Biochemist: The target is a Roadblock/LAMTOR2 domain-containing protein.

Target sequence: MANHIITGLVDGESILSAALCDADGFTIERTSTDFSPNFLHEILDYSDKSDLVTIVGENYSIVISKVETGHIVIIQTPNGGNLGKARMKLSKACKEIVPYL

Starting minibinder sequence: MIYILFKNSKDPEDNPLLQIDAKSLLKGNAKIKVISSSEASILADKGLEEYDKFFKKNQSKVTGGKKNKKRSDRLLKLILKASKEINLIKQ

The predicted pose of the binder on its target:
């Protein structure tokens, strides 16, 4: 079930929130009502070949990753946290979620 | 400051880092600066805090090239949208 993969990303440390978006950019699963990152998948279009983008903001960071189905998984990470761990968890989730999409 | 790191899993050496001034973005006059790949590695591996300590006085000029004006304008619009909807920027 896709929801379990998405909720399983959140650990309160390296990943604060997570969301699943469809190919059109609509959020279909999310771990909190305050995190509904609709239509951010288009950021990947800036680079022709990228399948992941990290945006480091002033308050926190987000990582956007494309799933092979065309879906998008987006995580919210704290600044100063372990981004490498967060990106590894995200990568694993993007592979494990495929059968449920 | 906002940093954007693109990753190409099929070509790890093709990881452009973009820099956007947050105040300029809110005013509607931001430009995208392209940062060297060596600085991108530090940000990706060690995070913003270590990146700032290492390169605060040594942030260099734009390197590499833009894709085109339309892509740049669209990216700036999307980052502004994200900044407002999910509170990426300090007020």
């Amino acid at each position: 079930m896709a929801n379990h993969i998405i909720t399983g990303l959140v650990d309160g440390e390296s990943i604060l929130s997570a969301a699943l978006c469809d190919a059109d950019g609509f959020t279909i699963e999310r771990t909190s009502t305050d995190f509904s990152p609709n239509f951010l998948h288009e950021i990947l279009d800036y680079s022709d070949k990228s399948d992941l983008v990290t945006i480091v903001g002033e308050n926190y960071s987000i990582v956007i990753s494309k799933v092979e189905t065309g879906h998008i998984v987006i995580i919210q990470t704290p600044n100063g946290g372990n981004l490498g761990k967060a990106r590894m968890k995200l990568s694993k989730a993007c592979k494990e979620i495929v059968p449920y999409l | 400051m906002i940093y954007i790191l693109f990753k190409n899993s099929k070509d790890p050496e093709d990881n452009p880092l973009l820099q956007i001034d947050a105040k300029s973005l809110l005013k509607g006059n931001a430009k995208i600066k392209v940062i060297s790949s060596s600085e991108a590695s530090i940000l990706a591996d060690k995070g913003l805090e270590e990146y700032d300590k290492f390169f605060k006085k040594n942030q260099s000029k734009v390197t590499g090239g833009k894709k085109n004006k339309k892509r740049s304008d669209r990216l700036l619009k999307l980052i502004l949208k994200a900044s407002k909807e999910i509170n990426l920027i300090k007020q």

Structural biologist: All structures and binding effects discussed here are computed predictions, not experimental measurements.

Biochemist: What happens when the binder takes the mutations L18S and K81R?

Structural biologist: Predicted binding is much weaker, so the starting design remains the current lead. Binder L18 rests against target Y46, while binder K81 touches target F39 and hydrogen-bonds to the backbone of N38. The mutant has no reliably modelled pose. Serine may be too small and polar to cover the tyrosine ring, but the two mutations' effects cannot be separated.

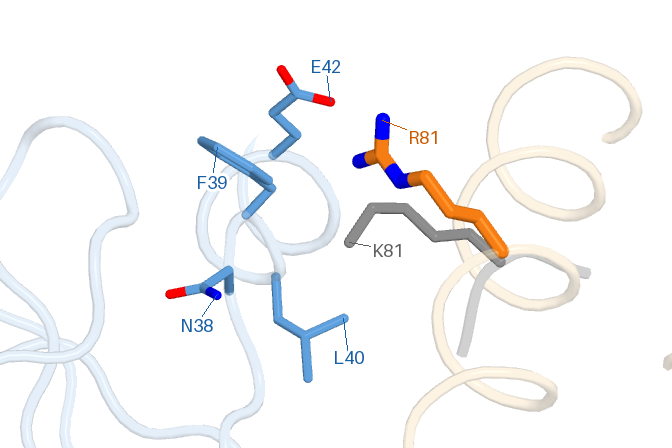
Binder mutation K81R, with the old side chain in gray, the new one in orange, and target N38, F39, L40 and E42 in blue. Only one of the repeated predictions is pictured each time, with dashes for its possible hydrogen bonds; the description keeps to bonds found in a majority of the models.

Biochemist: How about S9K with L18I?

Structural biologist: Predicted binding is about the same, and neither is kept. Binder I18 still meets target Y46, suggesting that another hydrophobic residue of leucine's size can serve. In the binder's loop, K9 trades serine's hydrogen bond to target D51 for packing against it, and adds a backbone bond with target K49.

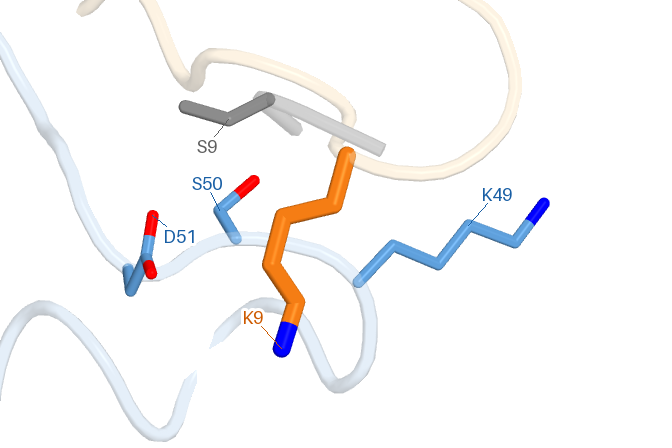
Binder mutation S9K beside target K49, S50 and D51.

Biochemist: What do I4Y and L88S do?

Structural biologist: They bring a large predicted loss. In the current lead, I4 on the first strand lies against target I55, and the loop residue L88 leans on target Y60 while pairing with the backbone of E58 and N59. The mutant cannot be placed with confidence. Tyrosine might crowd the strand, or serine might leave target Y60 uncovered.

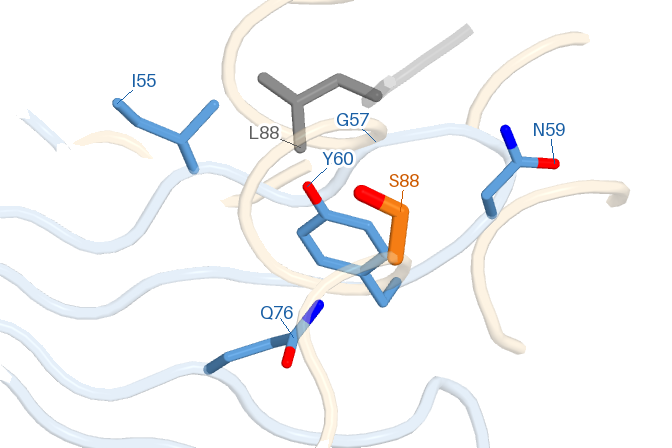
Binder mutation L88S, overlaid on the earlier design's pose, near target I55, N59 and Y60.

Biochemist: And F6G together with L75H?

Structural biologist: Predicted binding is far weaker. Binder F6 reaches from the first strand to target I43, Y46, S47, S50 and V53, and L75 on the binder's fourth helix also covers target I43 and Y46. No dependable pose emerges for the mutant. Deleting the ring and putting a polar histidine nearby plausibly dismantles a shared hydrophobic cluster.

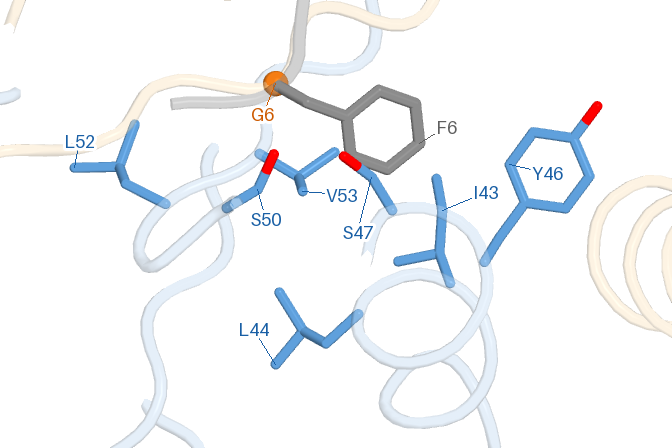
Binder mutation F6G among target I43, Y46, S47, S50 and V53.

Biochemist: How does the mutant with L75W and L78V fare?

Structural biologist: It shows a predicted loss. Binder W75 still covers target I43 and Y46 and adds a hydrogen bond to the I43 backbone, but the shorter V78 keeps target E42 while losing I43. Binder R74 also loses its salt bridge to target E42. The altered bulk may change how the helix sits.

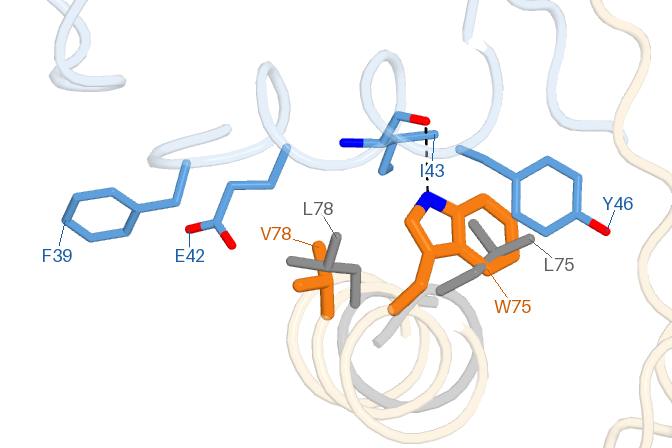
Binder mutations L75W and L78V with target F39, E42, I43 and Y46.

Biochemist: What about I4R and L18V?

Structural biologist: The predicted loss is large. Binder I4 and L18 originally touch target I55 and Y46, respectively, and the mutant's placement is too uncertain to show new contacts. Arginine would bring a charge to a hydrophobic spot, and valine might fall short of the tyrosine. Either could be responsible.

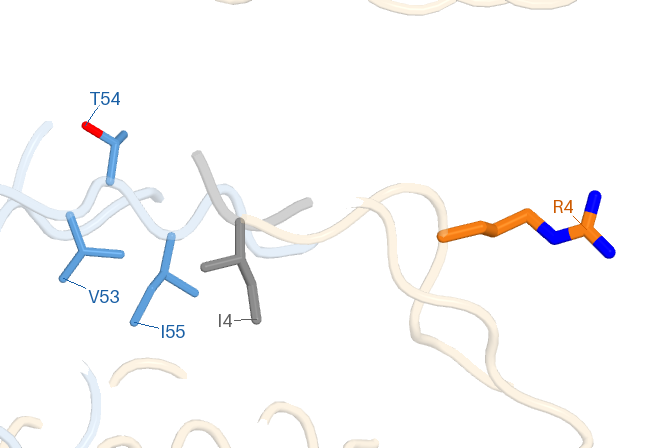
Binder mutation I4R, superimposed on the earlier design's pose, beside target V53, T54 and I55.

Biochemist: Suppose the binder carries A44M and L78R.

Structural biologist: Predicted binding hardly changes, so the current lead stands. On the binder's second helix, M44 packs against target L83, which alanine only grazes. Binder R78 retains target I43, reaches F39 and forms a salt bridge with E42. However, binder R74 loses its own bridge to that glutamate, and binder I79 and A82 lose some packing, so the changes may cancel.

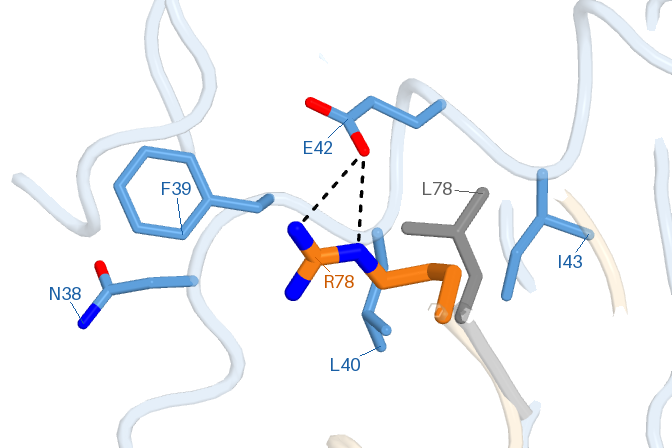
Binder mutation L78R near target F39, E42 and I43.

Biochemist: What comes of K7E with L48K?

Structural biologist: There is no clear predicted gain or loss, and both are set aside. Binder K7 sits near the similarly charged target R87, whereas E7 forms a salt bridge with it and preserves the strand pairing. Binder K48 touches target V56 as leucine does. The better charge match brings no evident benefit in this combination.

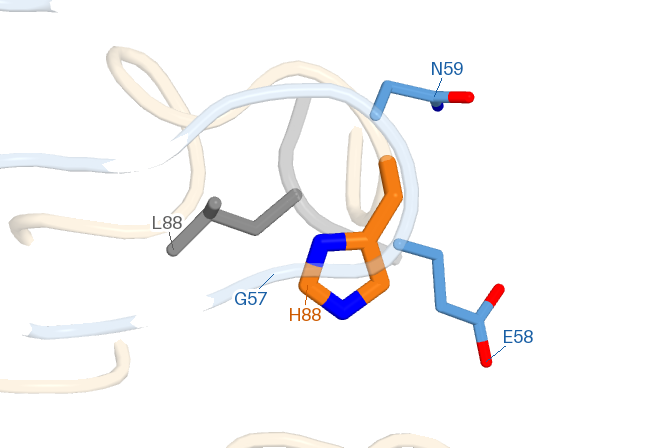
Binder mutation K7E with target L52, T54 and R87.

Biochemist: And L5W plus L88H?

Structural biologist: Predicted binding is weaker. Binder W5 simply keeps leucine's backbone bond with target T54. Binder H88 rests on target G57 and E58, giving up the backbone pairing with E58 and N59 and the packing against Y60. Its neighbours I86 and I89 lose backbone bonds too, which points toward a displaced binder tail, though W5 may contribute.

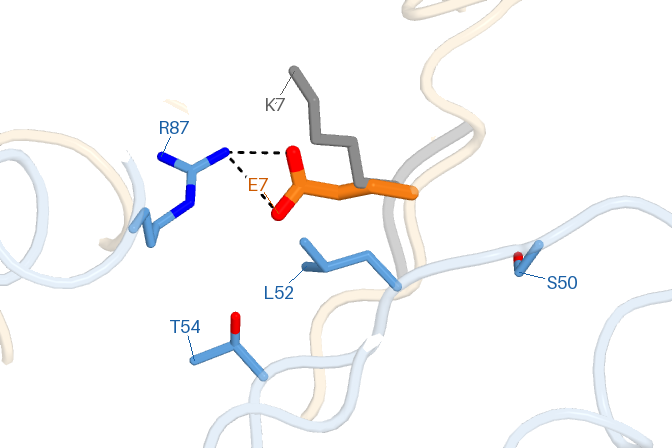
Binder mutation L88H near target G57, E58 and N59, with the old binder overlaid on the new pose.

Biochemist: How do K7W and S9E compare with the current lead?

Structural biologist: Predicted binding is essentially level, and neither carries forward. Binder W7 keeps its packing and backbone bond with target L52 but loses the pairing with D51. Binder E9, unlike serine, finds no lasting partner. The bonds to target D51 therefore seem dispensable here.

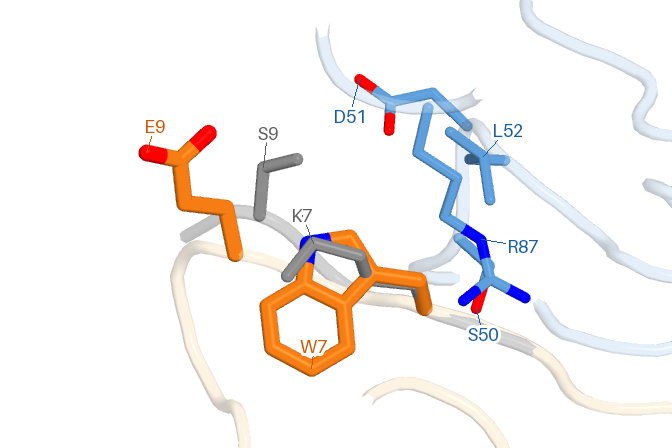
Binder mutations K7W and S9E beside target S50, D51, L52 and R87.

Biochemist: What is the result of K7Q and I86F?

Structural biologist: Predicted binding is stronger, and this mutant becomes the current lead. At the end of the binder's fourth helix, I86 packs only against target I62. F86 keeps that contact and extends to target F35, P37, F39 and L40, while its backbone bond shifts from target Y60 to Q76. The ring appears to fill a hydrophobic pocket. Meanwhile, binder Q7 replaces the like-charge encounter with target R87 with a hydrogen bond, so both mutations may help.

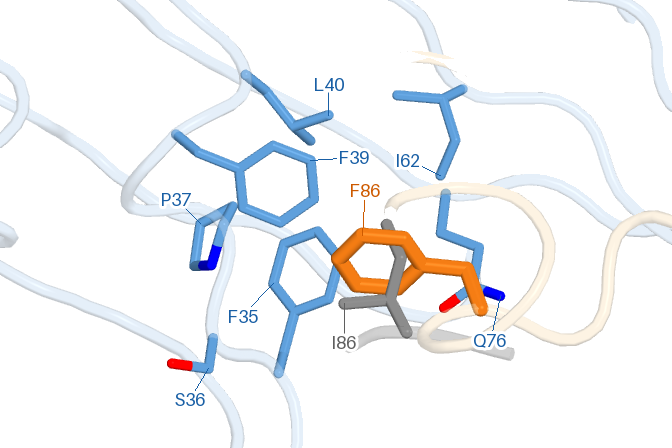
Binder mutation I86F among target F35, P37, F39, L40, I62 and Q76.

Biochemist: On that background, what do K67V and I79R do?

Structural biologist: They cause a large predicted loss. Binder K67, in a loop, lies against target Y46, and binder I79, on the fourth helix, meets target I55. With no trustworthy mutant pose, the cause is uncertain, but burying arginine against isoleucine would probably be costly.

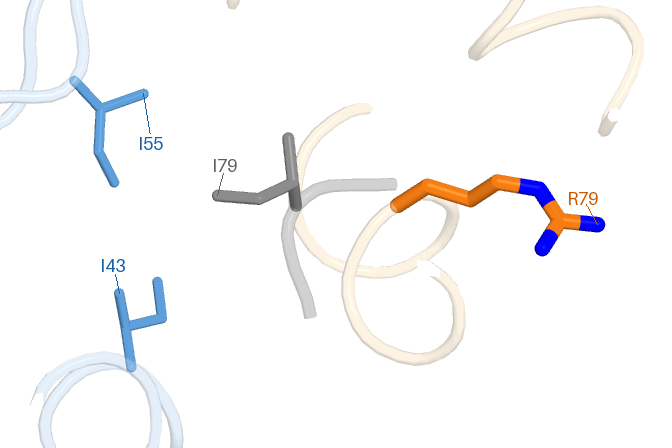
Binder mutation I79R, placed on the earlier design's pose, with target I43 and I55.

Biochemist: What about Y3D with L75R?

Structural biologist: Predicted binding becomes much weaker. Binder D3 preserves the backbone bond with target V56, while R75 keeps target Y46 but loses I43. Farther away, binder D45 loses its bonds to target G84 and R87. A charge may suit the hydrophobic patch poorly, and aspartate could also destabilize the binder's strand.

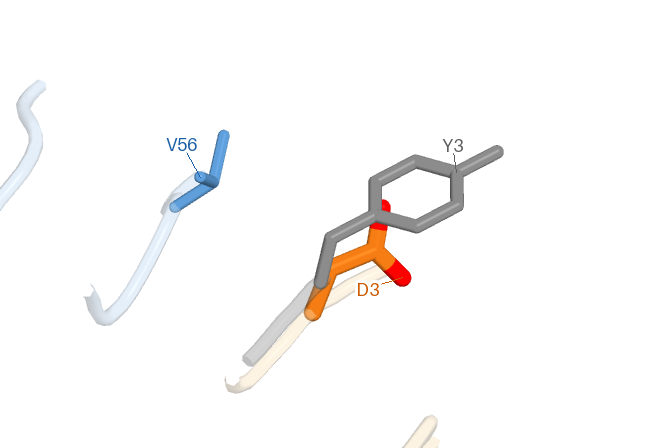
Binder mutation Y3D beside target V56.

Biochemist: And the combination of D45N and L78K?

Structural biologist: It leaves predicted binding about where it is, and the current lead stays. In a binder loop, N45 keeps the backbone bond with target G84 and turns the salt bridge with R87 into a hydrogen bond. Binder K78 still packs against target E42 and I43, and takes over the E42 salt bridge from binder R74. Like arginine, lysine may be long enough to stand in for leucine.

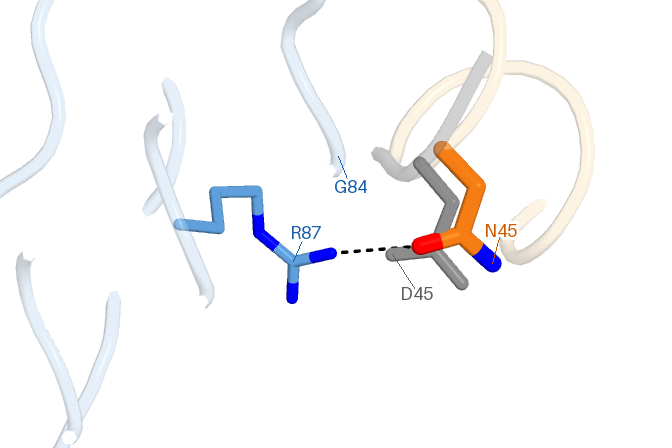
Binder mutation D45N with target G84 and R87.

Biochemist: How do K81R and L88Q turn out?

Structural biologist: Predicted binding is similar, so neither is adopted. Binder R81 exchanges contact with target F39 for a bond to the N38 backbone. Binder Q88 retains the pairing with target E58 and N59 and the packing on Y60, adding a bond to its backbone. Preserving this arrangement may matter more than having leucine. The tolerance of K81R also casts suspicion on L18S in their earlier pairing.

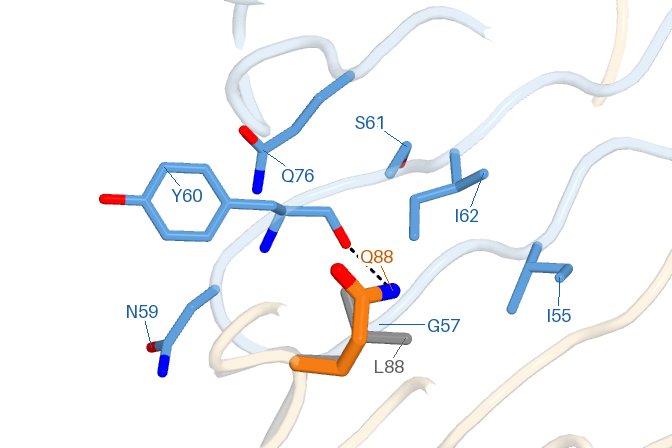
Binder mutation L88Q near target N59, Y60 and I62.

Biochemist: What happens with K67M and F86T?

Structural biologist: The result is a predicted loss. Binder M67 no longer holds on to target Y46. Binder T86 contacts target Y60 but abandons F35, P37, F39, L40 and I62. That fits a need for a large hydrophobic group in the pocket, although position 86 does not change alone.

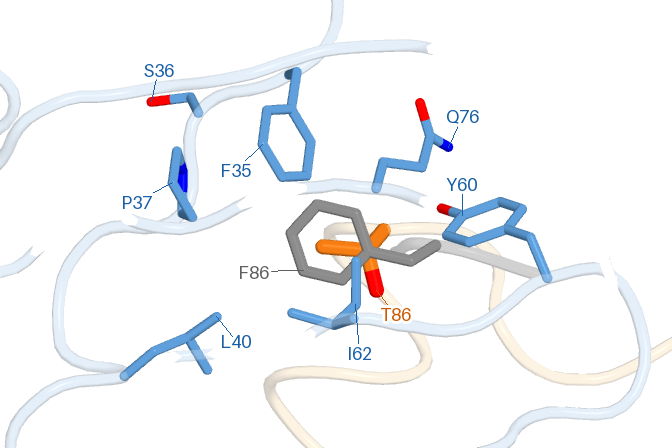
Binder mutation F86T among target F35, P37, L40, Y60 and I62.

Biochemist: And P16I with R71L?

Structural biologist: Predicted binding is much stronger, making this the current lead. On the binder's second strand, I16 just brushes target S47, where proline has no stable contact. On the fourth helix, L71 only grazes target D45 and Y46, giving up arginine's packing and hydrogen bond with Y46 and its salt bridge with target D48. Elsewhere, binder L48, Y51 and A82 pick up target E58, V56 and L40, respectively, while other contacts disappear, including binder F86 with target L40. These contacts do not explain so large a gain. Replacing proline might steady the strand, but that is conjecture.

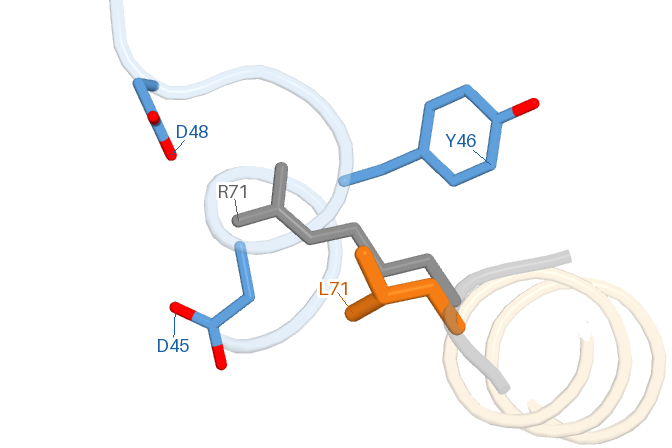
Binder mutation R71L beside target D45, Y46 and D48.

Biochemist: Which design comes out best overall?

Structural biologist: The one carrying K7Q, P16I, R71L and I86F. Its predicted binding is far stronger than the starting design's, and its interface is modelled with confidence.

Final sequence: MIYILFQNSKDPEDNILLQIDAKSLLKGNAKIKVISSSEASILADKGLEEYDKFFKKNQSKVTGGKKNKKLSDRLLKLILKASKEFNLIKQ

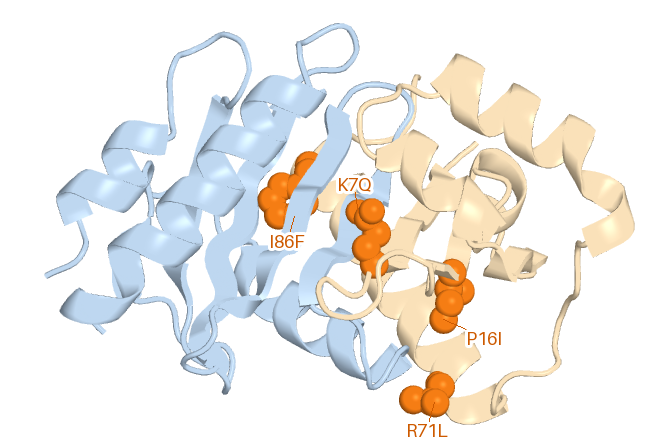
The whole final complex, with the target in pale blue, the binder in pale orange and side chains that differ from the start as orange spheres.

Biochemist: So what does this target want from a binder?

Structural biologist: The predictions favor backbone pairing supported by hydrophobic packing. Binder positions 3, 5 and 7 pair with the target strand running from D51 to V56, and the tail around position 88 pairs with target E58 and N59, with leucine or glutamine both acceptable there. Binder F6, L18 and L75 cover the patch around target I43 and Y46, binder I4 and I79 cover target I55, and an aromatic residue at 86 reaches target F35, P37, F39 and I62.

The preferred binder also has neutral glutamine at 7, and isoleucine at 16 together with leucine at 71. Position 78 accepts leucine or a long, positively charged residue, but new salt bridges bring no clear predicted gain. Since the mutations come in pairs, individual roles remain inferences. With that caution, the predictions favor avoiding charges at binder positions 4, 75 and 79, extra bulk at 4 and 75, small side chains at 6, 18 and 86, and anything that breaks the tail's backbone pairing.